Designing a helical minibinder against a Derxia DUF1488 family protein

The site on this DUF1488 family protein from Derxia poses a problem of mixed chemistry. Tryptophans and aliphatic side chains lie exposed on its strands, bordered by loops and by charges of both signs, so a binder has to cover a greasy surface while accommodating a polar rim. All structures here were computed, and each effect reflects how a predicted interface was judged, not a measurement.

Target sequence: MERSGPLHEHWLWLRLRDASGKRVTYLIERETLIALEGAEFSDLDQAYERHTDRIETAARQRFDAAGHGDAIVLTLDDLDGIG

Starting binder: SFREEVRKIVVEVIREIYRKRGKGNVDLRDRKIPHEIFEESLNRLKKEGYELTRENMIIMFGLFGEVIDEFIEEQ

Backbone model:
């Protein structure tokens, strides 16, 4: 799974390749990561670092993208172990 | 449409950066370069009167990634 591209202050931006080699964009709002981490939250990059496996698992479970390049927004429910 | 305008503007910004700096001096895989392109593209969308709603930002991020990939794959 790849992580690349610009970081906006309110969005964690991730690019993941599917089995066919197509890249899909995933987004996580800052507020979602704050809700996930509570007092431990410091910044988007460290939140990703601490939860890499959780985030990547959730992304794979939402892999069925819209099909025209829309980003998939991962929610707190996606990260809380539903996937 | 907003989607068409996003693609148009991102392409224009990339081509302008290529023209100003020289294509060999622009590495689209360098995190700083996409950051510059994204910020300039957002500024232009704002100047055209588009609201940067949550939905528009989601659309913007998705299309931005696709356009960047298209330019990288042409190398």
């Amino acid at each position: 799974m790849e992580r690349s591209g610009p970081l906006h202050e309110h969005w964690l931006w991730l690019r993941l390749r599917d089995a066919s080699g197509k890249r899909v964009t995933y987004l996580i709002e800052r507020e979602t990561l704050i809700a996930l981490e509570g007092a431990e939250f410091s910044d988007l990059d460290q939140a990703y670092e601490r939860h890499t496996d959780r985030i990547e698992t959730a992304a794979r479970q939402r892999f069925d993208a819209a099909g025209h390049g829309d980003a998939i927004v991962l929610t707190l429910d996606d990260l809380d172990g539903i996937g | 449409s907003f989607r068409e305008e996003v693609r148009k503007i991102v392409v224009e910004v990339i081509r302008e950066i290529y023209r100003k700096r020289g294509k060999g001096n622009v590495d689209l895989r360098d995190r700083k370069i996409p950051h510059e392109i994204f910020e300039e593209s957002l500024n232009r969308l704002k100047k055209e009167g588009y609201e940067l709603t949550r939905e528009n930002m989601i659309i913007m991020f998705g299309l931005f990634g696709e356009v960047i990939d298209e330019f990288i794959e042409e190398q």

In the starting model, binder helix 3 lay across the target's W11, W13 and L27, while helix 2 met the loop around the target's P6 and L7. Each design was made from, and compared with, the best so far, the incumbent. Mutated positions always belong to the binder.

1. M57->F + F64->V. In helix 3, M57 had rested on the target's H8 and F64 on its P6. With both mutations, binding was expected to stay level with the incumbent. F57 made no steady contact, while V64 and the binder's P34 met the target's W13, so new packing may have offset what was lost.

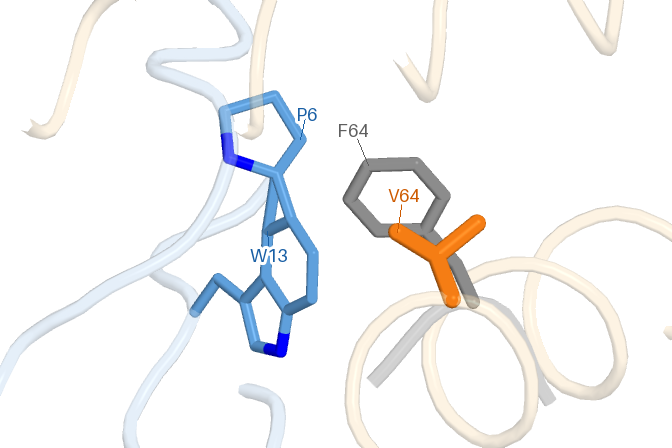
F64->V near target P6 and W13, with the old side chain gray, the new one orange and target residues blue. The close-ups each come from a single predicted structure, whose polar contacts are dashed; the discussion ignores those that don't recur across predictions.

2. P34->D + R54->Q. P34, in helix 2, had grazed the target's G5 and P6; R54, in helix 3, lay against target W11 and formed a salt bridge with E29. The pair seemed to leave predicted affinity intact. D34 leaned on P6, and Q54 kept W11 while hydrogen bonding to E29, suggesting that a neutral polar group could serve there.

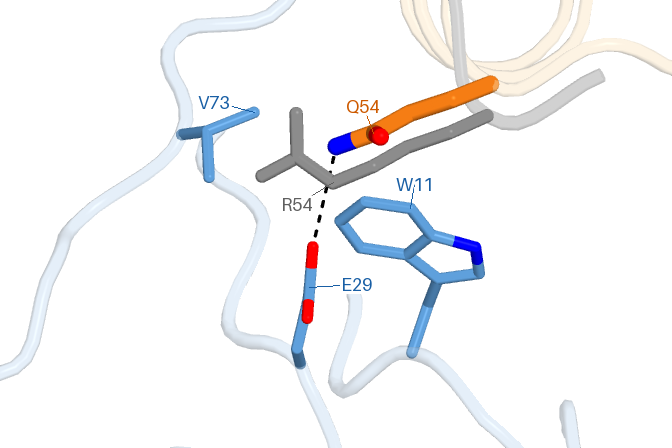
R54->Q with target W11, E29 and V73.

3. R31->W + F61->M. R31, in helix 2, had paired with the target's D45 and touched L7, but sat near the like charge of target R3. F61, in helix 3, covered target H8, W11, W13 and L27. What this did, basically, was leave modelled binding as it was. W31 spread along the target loop from S4 to L7, perhaps compensating for the salt bridge, and M61 retained the hydrophobic partners without H8.

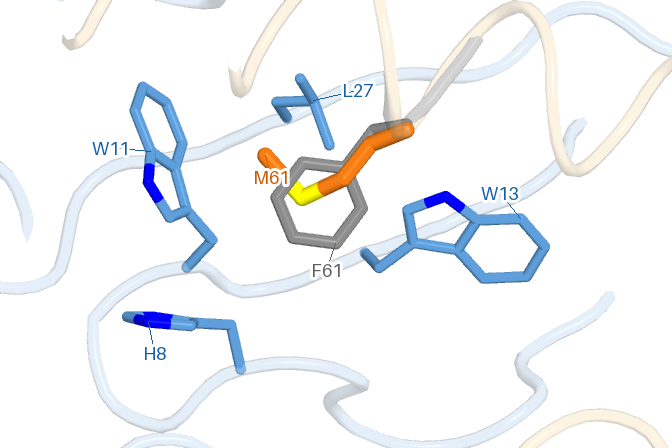
F61->M with target H8, W11, W13 and L27.

4. R31->L + P34->F. Again R31 gave up its contacts with target D45 and L7, and P34 its light touch on G5 and P6. Binding was expected to match the incumbent's. L31 met target S4 and F34 reached W13 and R15, while the binder's F64 left P6. This looked like another even exchange.

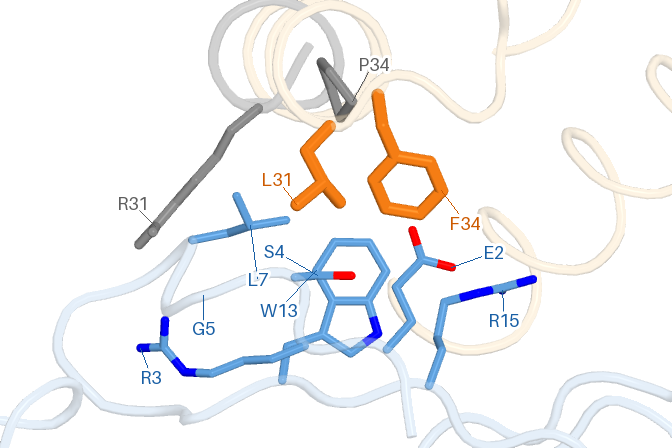
R31->L + P34->F with target S4, G5, L7, W13 and R15.

5. R31->K + D69->K. R31 had paired with target D45, and D69, in helix 3, with target R15 and R23. The mutations seemed to diminish predicted affinity, and the binder could no longer be placed reliably. Since less conservative replacements of R31 had been tolerated, the likelier cause was a lysine facing the arginines that aspartate had complemented.

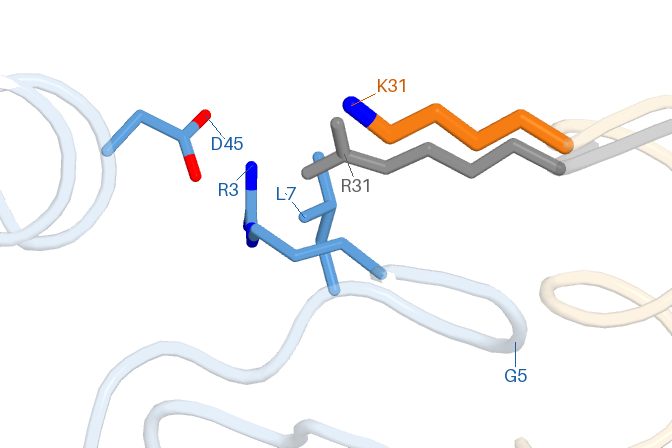
R31->K with target R3, G5, L7 and D45.

6. M60->I + F61->L. M60, in helix 3, had no steady target contact, whereas F61 sat on target H8, W11, W13 and L27. The net effect was to boost modelled binding, and this design became the incumbent. I60 stayed off the target; L61 gave up H8, kept the rest and added a backbone hydrogen bond to W13. The smaller side chain may have let the helix settle closer, although I60 could also have contributed.

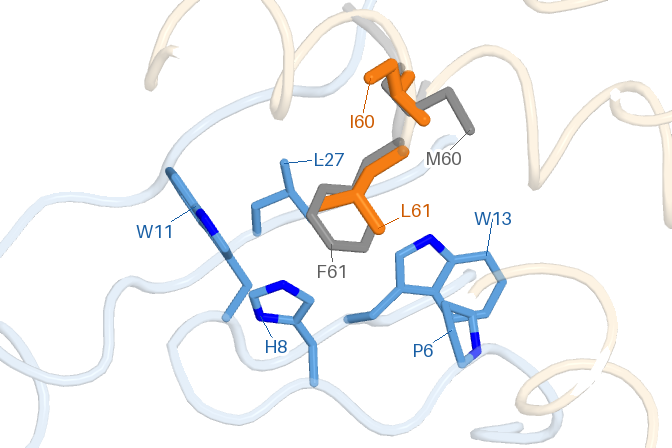
M60->I + F61->L with target H8, W11, W13 and L27.

7. P34->L + H35->K. In helix 2, P34 now lay against target S4 and G5, and H35 touched L7 and hydrogen bonded to its backbone. With these mutations, binding was expected to increase, and both were carried forward. L34 met target R3, and K35 kept L7 without the hydrogen bond. The binder's M57 gained target W11 and its F64 gained L7, so the benefit may have come from a general reseating.

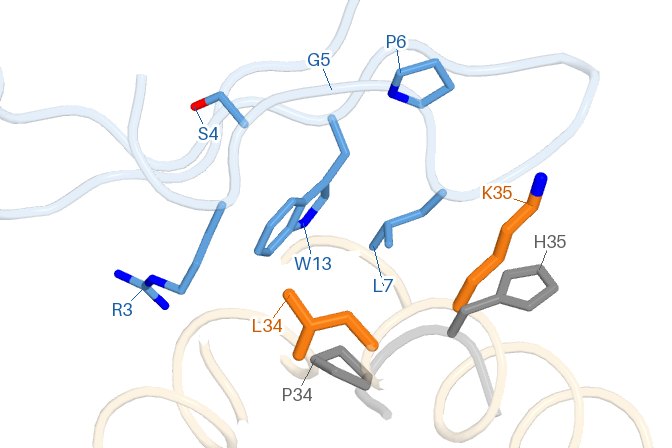
P34->L + H35->K with target R3, S4, G5 and L7.

8. D27->N + L63->K + E66->K. The loop residue D27 had no steady contact. In helix 3, L63 had brushed target G69, and E66 touched G69 and hydrogen bonded to its backbone. The combination seemed to leave predicted affinity unchanged. N27 stayed clear, K63 formed a salt bridge with target D70, and K66 lay against D70 near target K22. The binder's R3 lost its own bridge to D70 and new like-charge approaches appeared, possibly cancelling any gain.

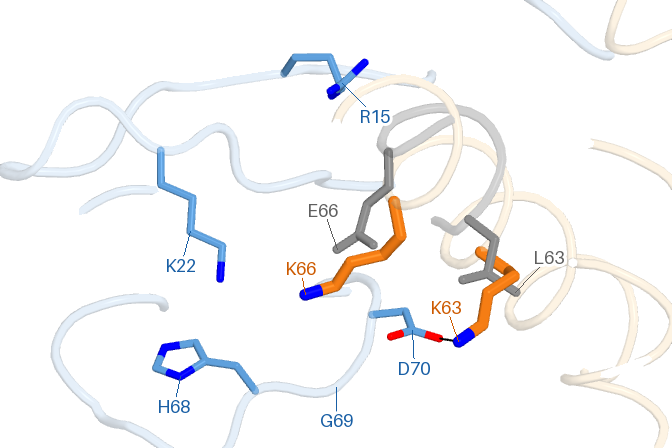
L63->K + E66->K with target K22, G69 and D70.

9. I9->V + L63->K + E66->K. I9, in helix 1, had no steady contact, and L63 and E66 were still beside target G69. This set boosted modelled binding and became the incumbent. The lysines engaged target D70 as before, but the binder's R3 was not displaced from it this time. Neither V9 here nor N27 in the previous design contacted the target, so the difference was presumably indirect, and the lysines alone could not be credited.

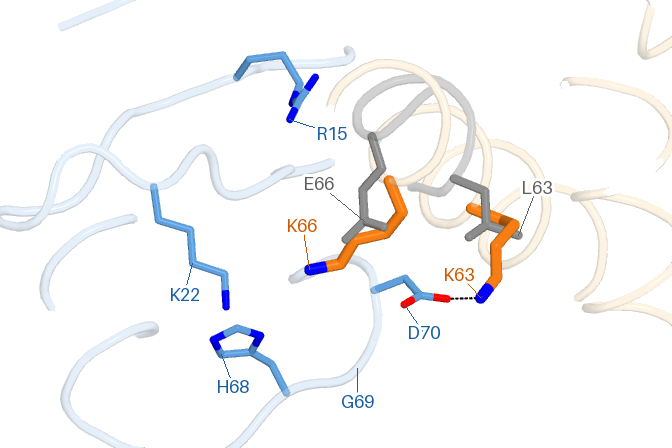
L63->K + E66->K with target R15, K22, G69 and D70.

10. L34->R + I58->K. L34 by now only skimmed target L7 and W13, while I58, in helix 3, nestled among target W11, L27 and V73. Binding was expected to fall far below the incumbent's, and no reliable arrangement of the complex emerged. Position 34 had accepted varied side chains, so the main cost was probably forcing a charge into the hydrophobic patch at 58.

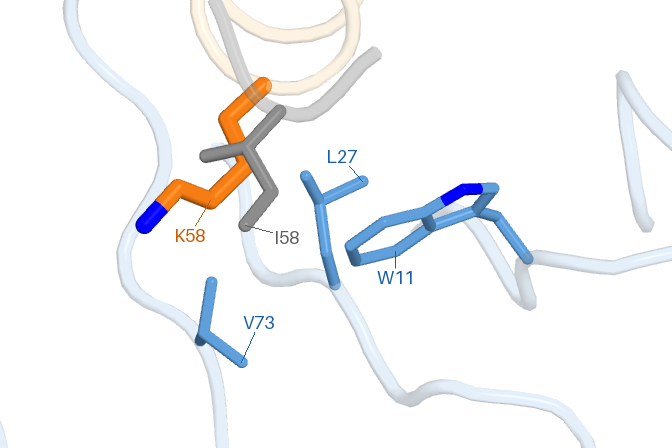
I58->K with target W11, L27 and V73.

11. R29->M + L34->Y. The loop residue R29 had sat near target R17 and R23, and L34 at the fringe of L7 and W13. The pair seemed to diminish predicted affinity. M29 touched target E2 and Y34 packed against L7 and W13. Less repulsion and more packing would ordinarily help, so the contacts did not explain this result.

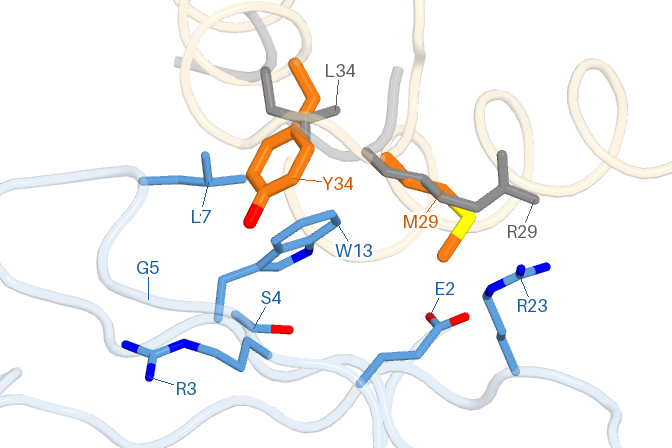
R29->M + L34->Y with target E2, L7, W13 and R23.

12. L42->I + F64->Q + I68->P. L42, in helix 2, had grazed target H8; in helix 3, F64 covered target L7 and W13, and I68 had no steady contact. Together they sharply reduced modelled binding. The binder shifted, Q64 kept only W13, I42 and P68 made no steady contact, and the binder's F38 lost L7. Proline may have distorted the helix, and glutamine was probably a poor cover for a hydrophobic surface.

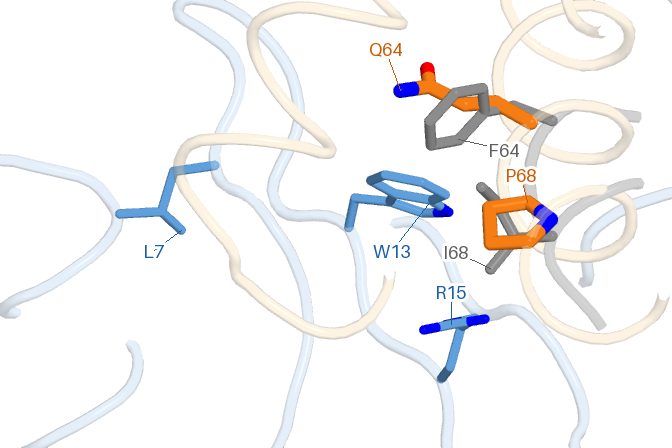
F64->Q + I68->P with target L7, W13 and R15.

13. F38->W + M57->Y. F38, in helix 2, had rested on target L7 and H8, and M57 on H8 and W11. With both replaced, binding was expected to decrease greatly. W38 kept only L7 and Y57 only H8. The larger rings touched less of the target, suggesting a poor fit around this loop.

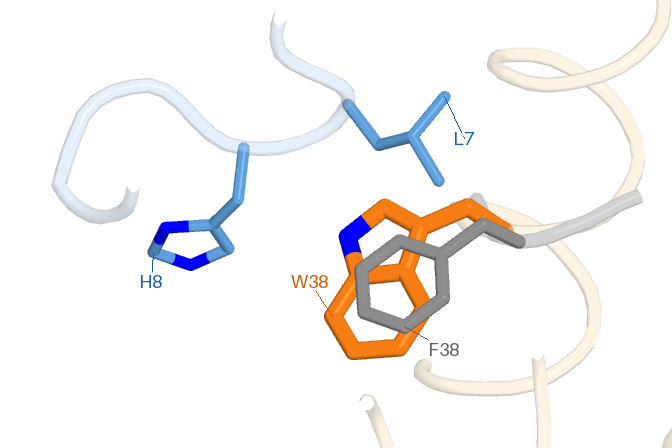
F38->W with target L7 and H8.

14. I58->F + K66->P. I58 had fitted among target W11, L27 and V73, and K66 lay against D70 near K22. These mutations seemed to diminish predicted affinity severely. F58 gained target A71 but lost W11, and P66 only brushed R15 and T25. An oversized ring, a proline within helix 3, or both could have been responsible.

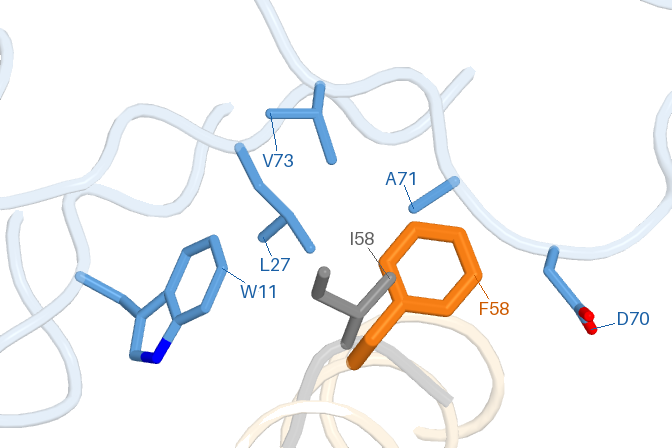
I58->F with target W11, L27, A71 and V73.

15. M57->Q + G65->A + D69->N. Along helix 3, M57 had packed against target H8 and W11, G65 skimmed W13, R15 and T25, and D69 paired with R15 and R23. The result was a large reduction in modelled binding. Q57 hydrogen bonded to W11, A65 pressed on W13 and T25, and N69 hydrogen bonded to R15 and touched R23 without the salt bridges. The binder's L61 lost W13 entirely. The added methyl may have propped the helix away, compounding the loss of charge pairing.

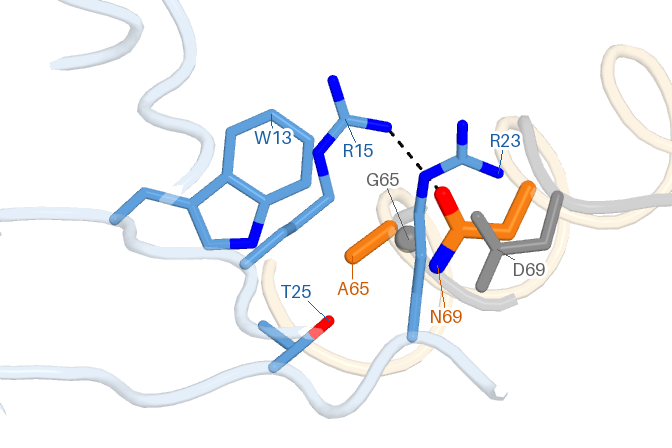
G65->A + D69->N with target W13, R15, R23 and T25.

16. K35->F + M57->F. K35 had been in slight contact with target L7, and M57 lay on H8 and W11. Binding was expected to drop far below the incumbent's. Both phenylalanines kept those same partners, and F57 had been tolerated in the first design, albeit in a different setting. The contacts offered no clear explanation.

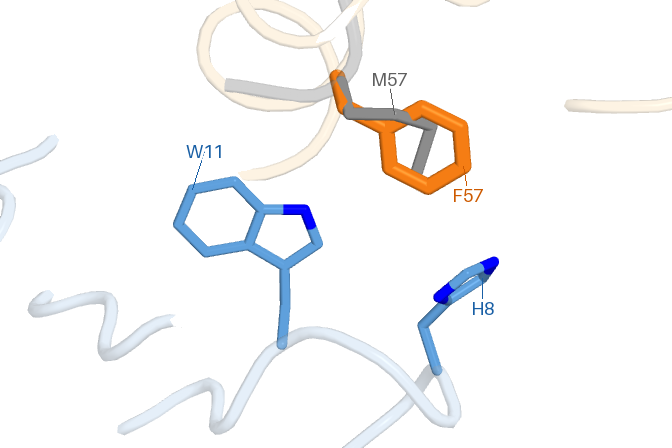
M57->F with target H8 and W11.

17. L61->A + I72->D. L61 had touched target L7, W11, W13 and L27, while I72, late in helix 3, grazed target R23. The pair seemed to leave predicted affinity intact, and was not kept. A61 retained only L27 and the backbone hydrogen bond to W13. The binder shifted, with D72 forming a salt bridge to target R3 and the binder's I58 trading W11 and L27 for A71. This suggested an alternative fit more than a dispensable leucine.

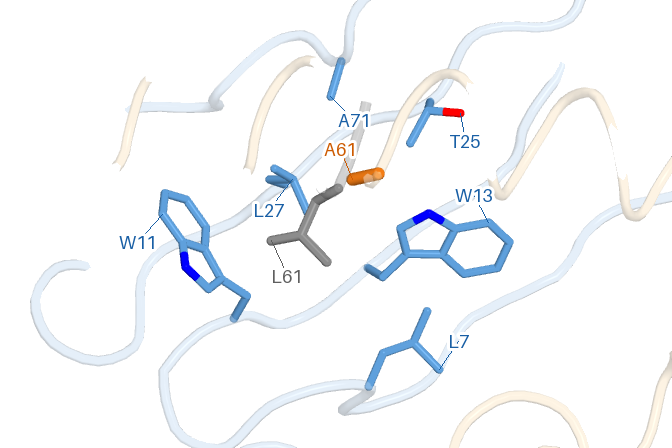
L61->A with target L7, W11, W13 and L27.

18. G24->P + K66->D. The loop residue G24 had no steady contact, and K66 lay against target D70 near K22. What the pair did was reduce modelled binding. P24 stayed off the target, D66 only brushed G69, and the binder's K63 lost its salt bridge to D70. An acid near D70 was probably unfavorable, though proline may also have strained the loop.

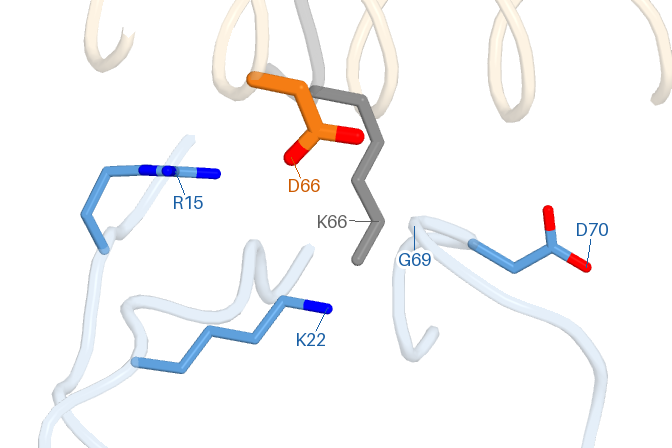
K66->D with target R15, K22, G69 and D70.

The best design overall was the ninth, carrying I9->V + P34->L + H35->K + M60->I + F61->L + L63->K + E66->K. Its interface was modelled confidently, and it was predicted to bind far better than the starting design.

Final binder: SFREEVRKVVVEVIREIYRKRGKGNVDLRDRKILKEIFEESLNRLKKEGYELTRENMIIILGKFGKVIDEFIEEQ

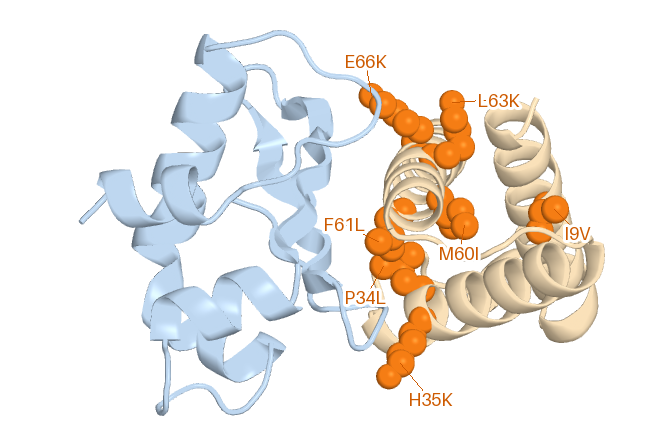
The final complex, with the target pale blue, the binder pale orange and side chains that differ from the start as orange spheres.

The predictions favored a binder whose helix 3 laid moderately sized hydrophobic side chains across the target's W11, W13, L27 and V73: methionine at 57, isoleucine at 58 and leucine at 61, with glycine at 65 apparently leaving room for a close approach. Phenylalanines at binder positions 38 and 64 covered target L7. At the rim, the favored design placed binder D69 against target R15 and R23, lysines at 63 and 66 by target D70, and arginines at 31 and 54 by target D45 and E29, though those arginines appeared replaceable.

Because mutations came in groups, the cautions remain inferences. The predictions argued against a charge or large ring at binder position 58, loss of the acid at 69, an acid at 66, prolines in helix 3, and extra bulk at 38 or 65.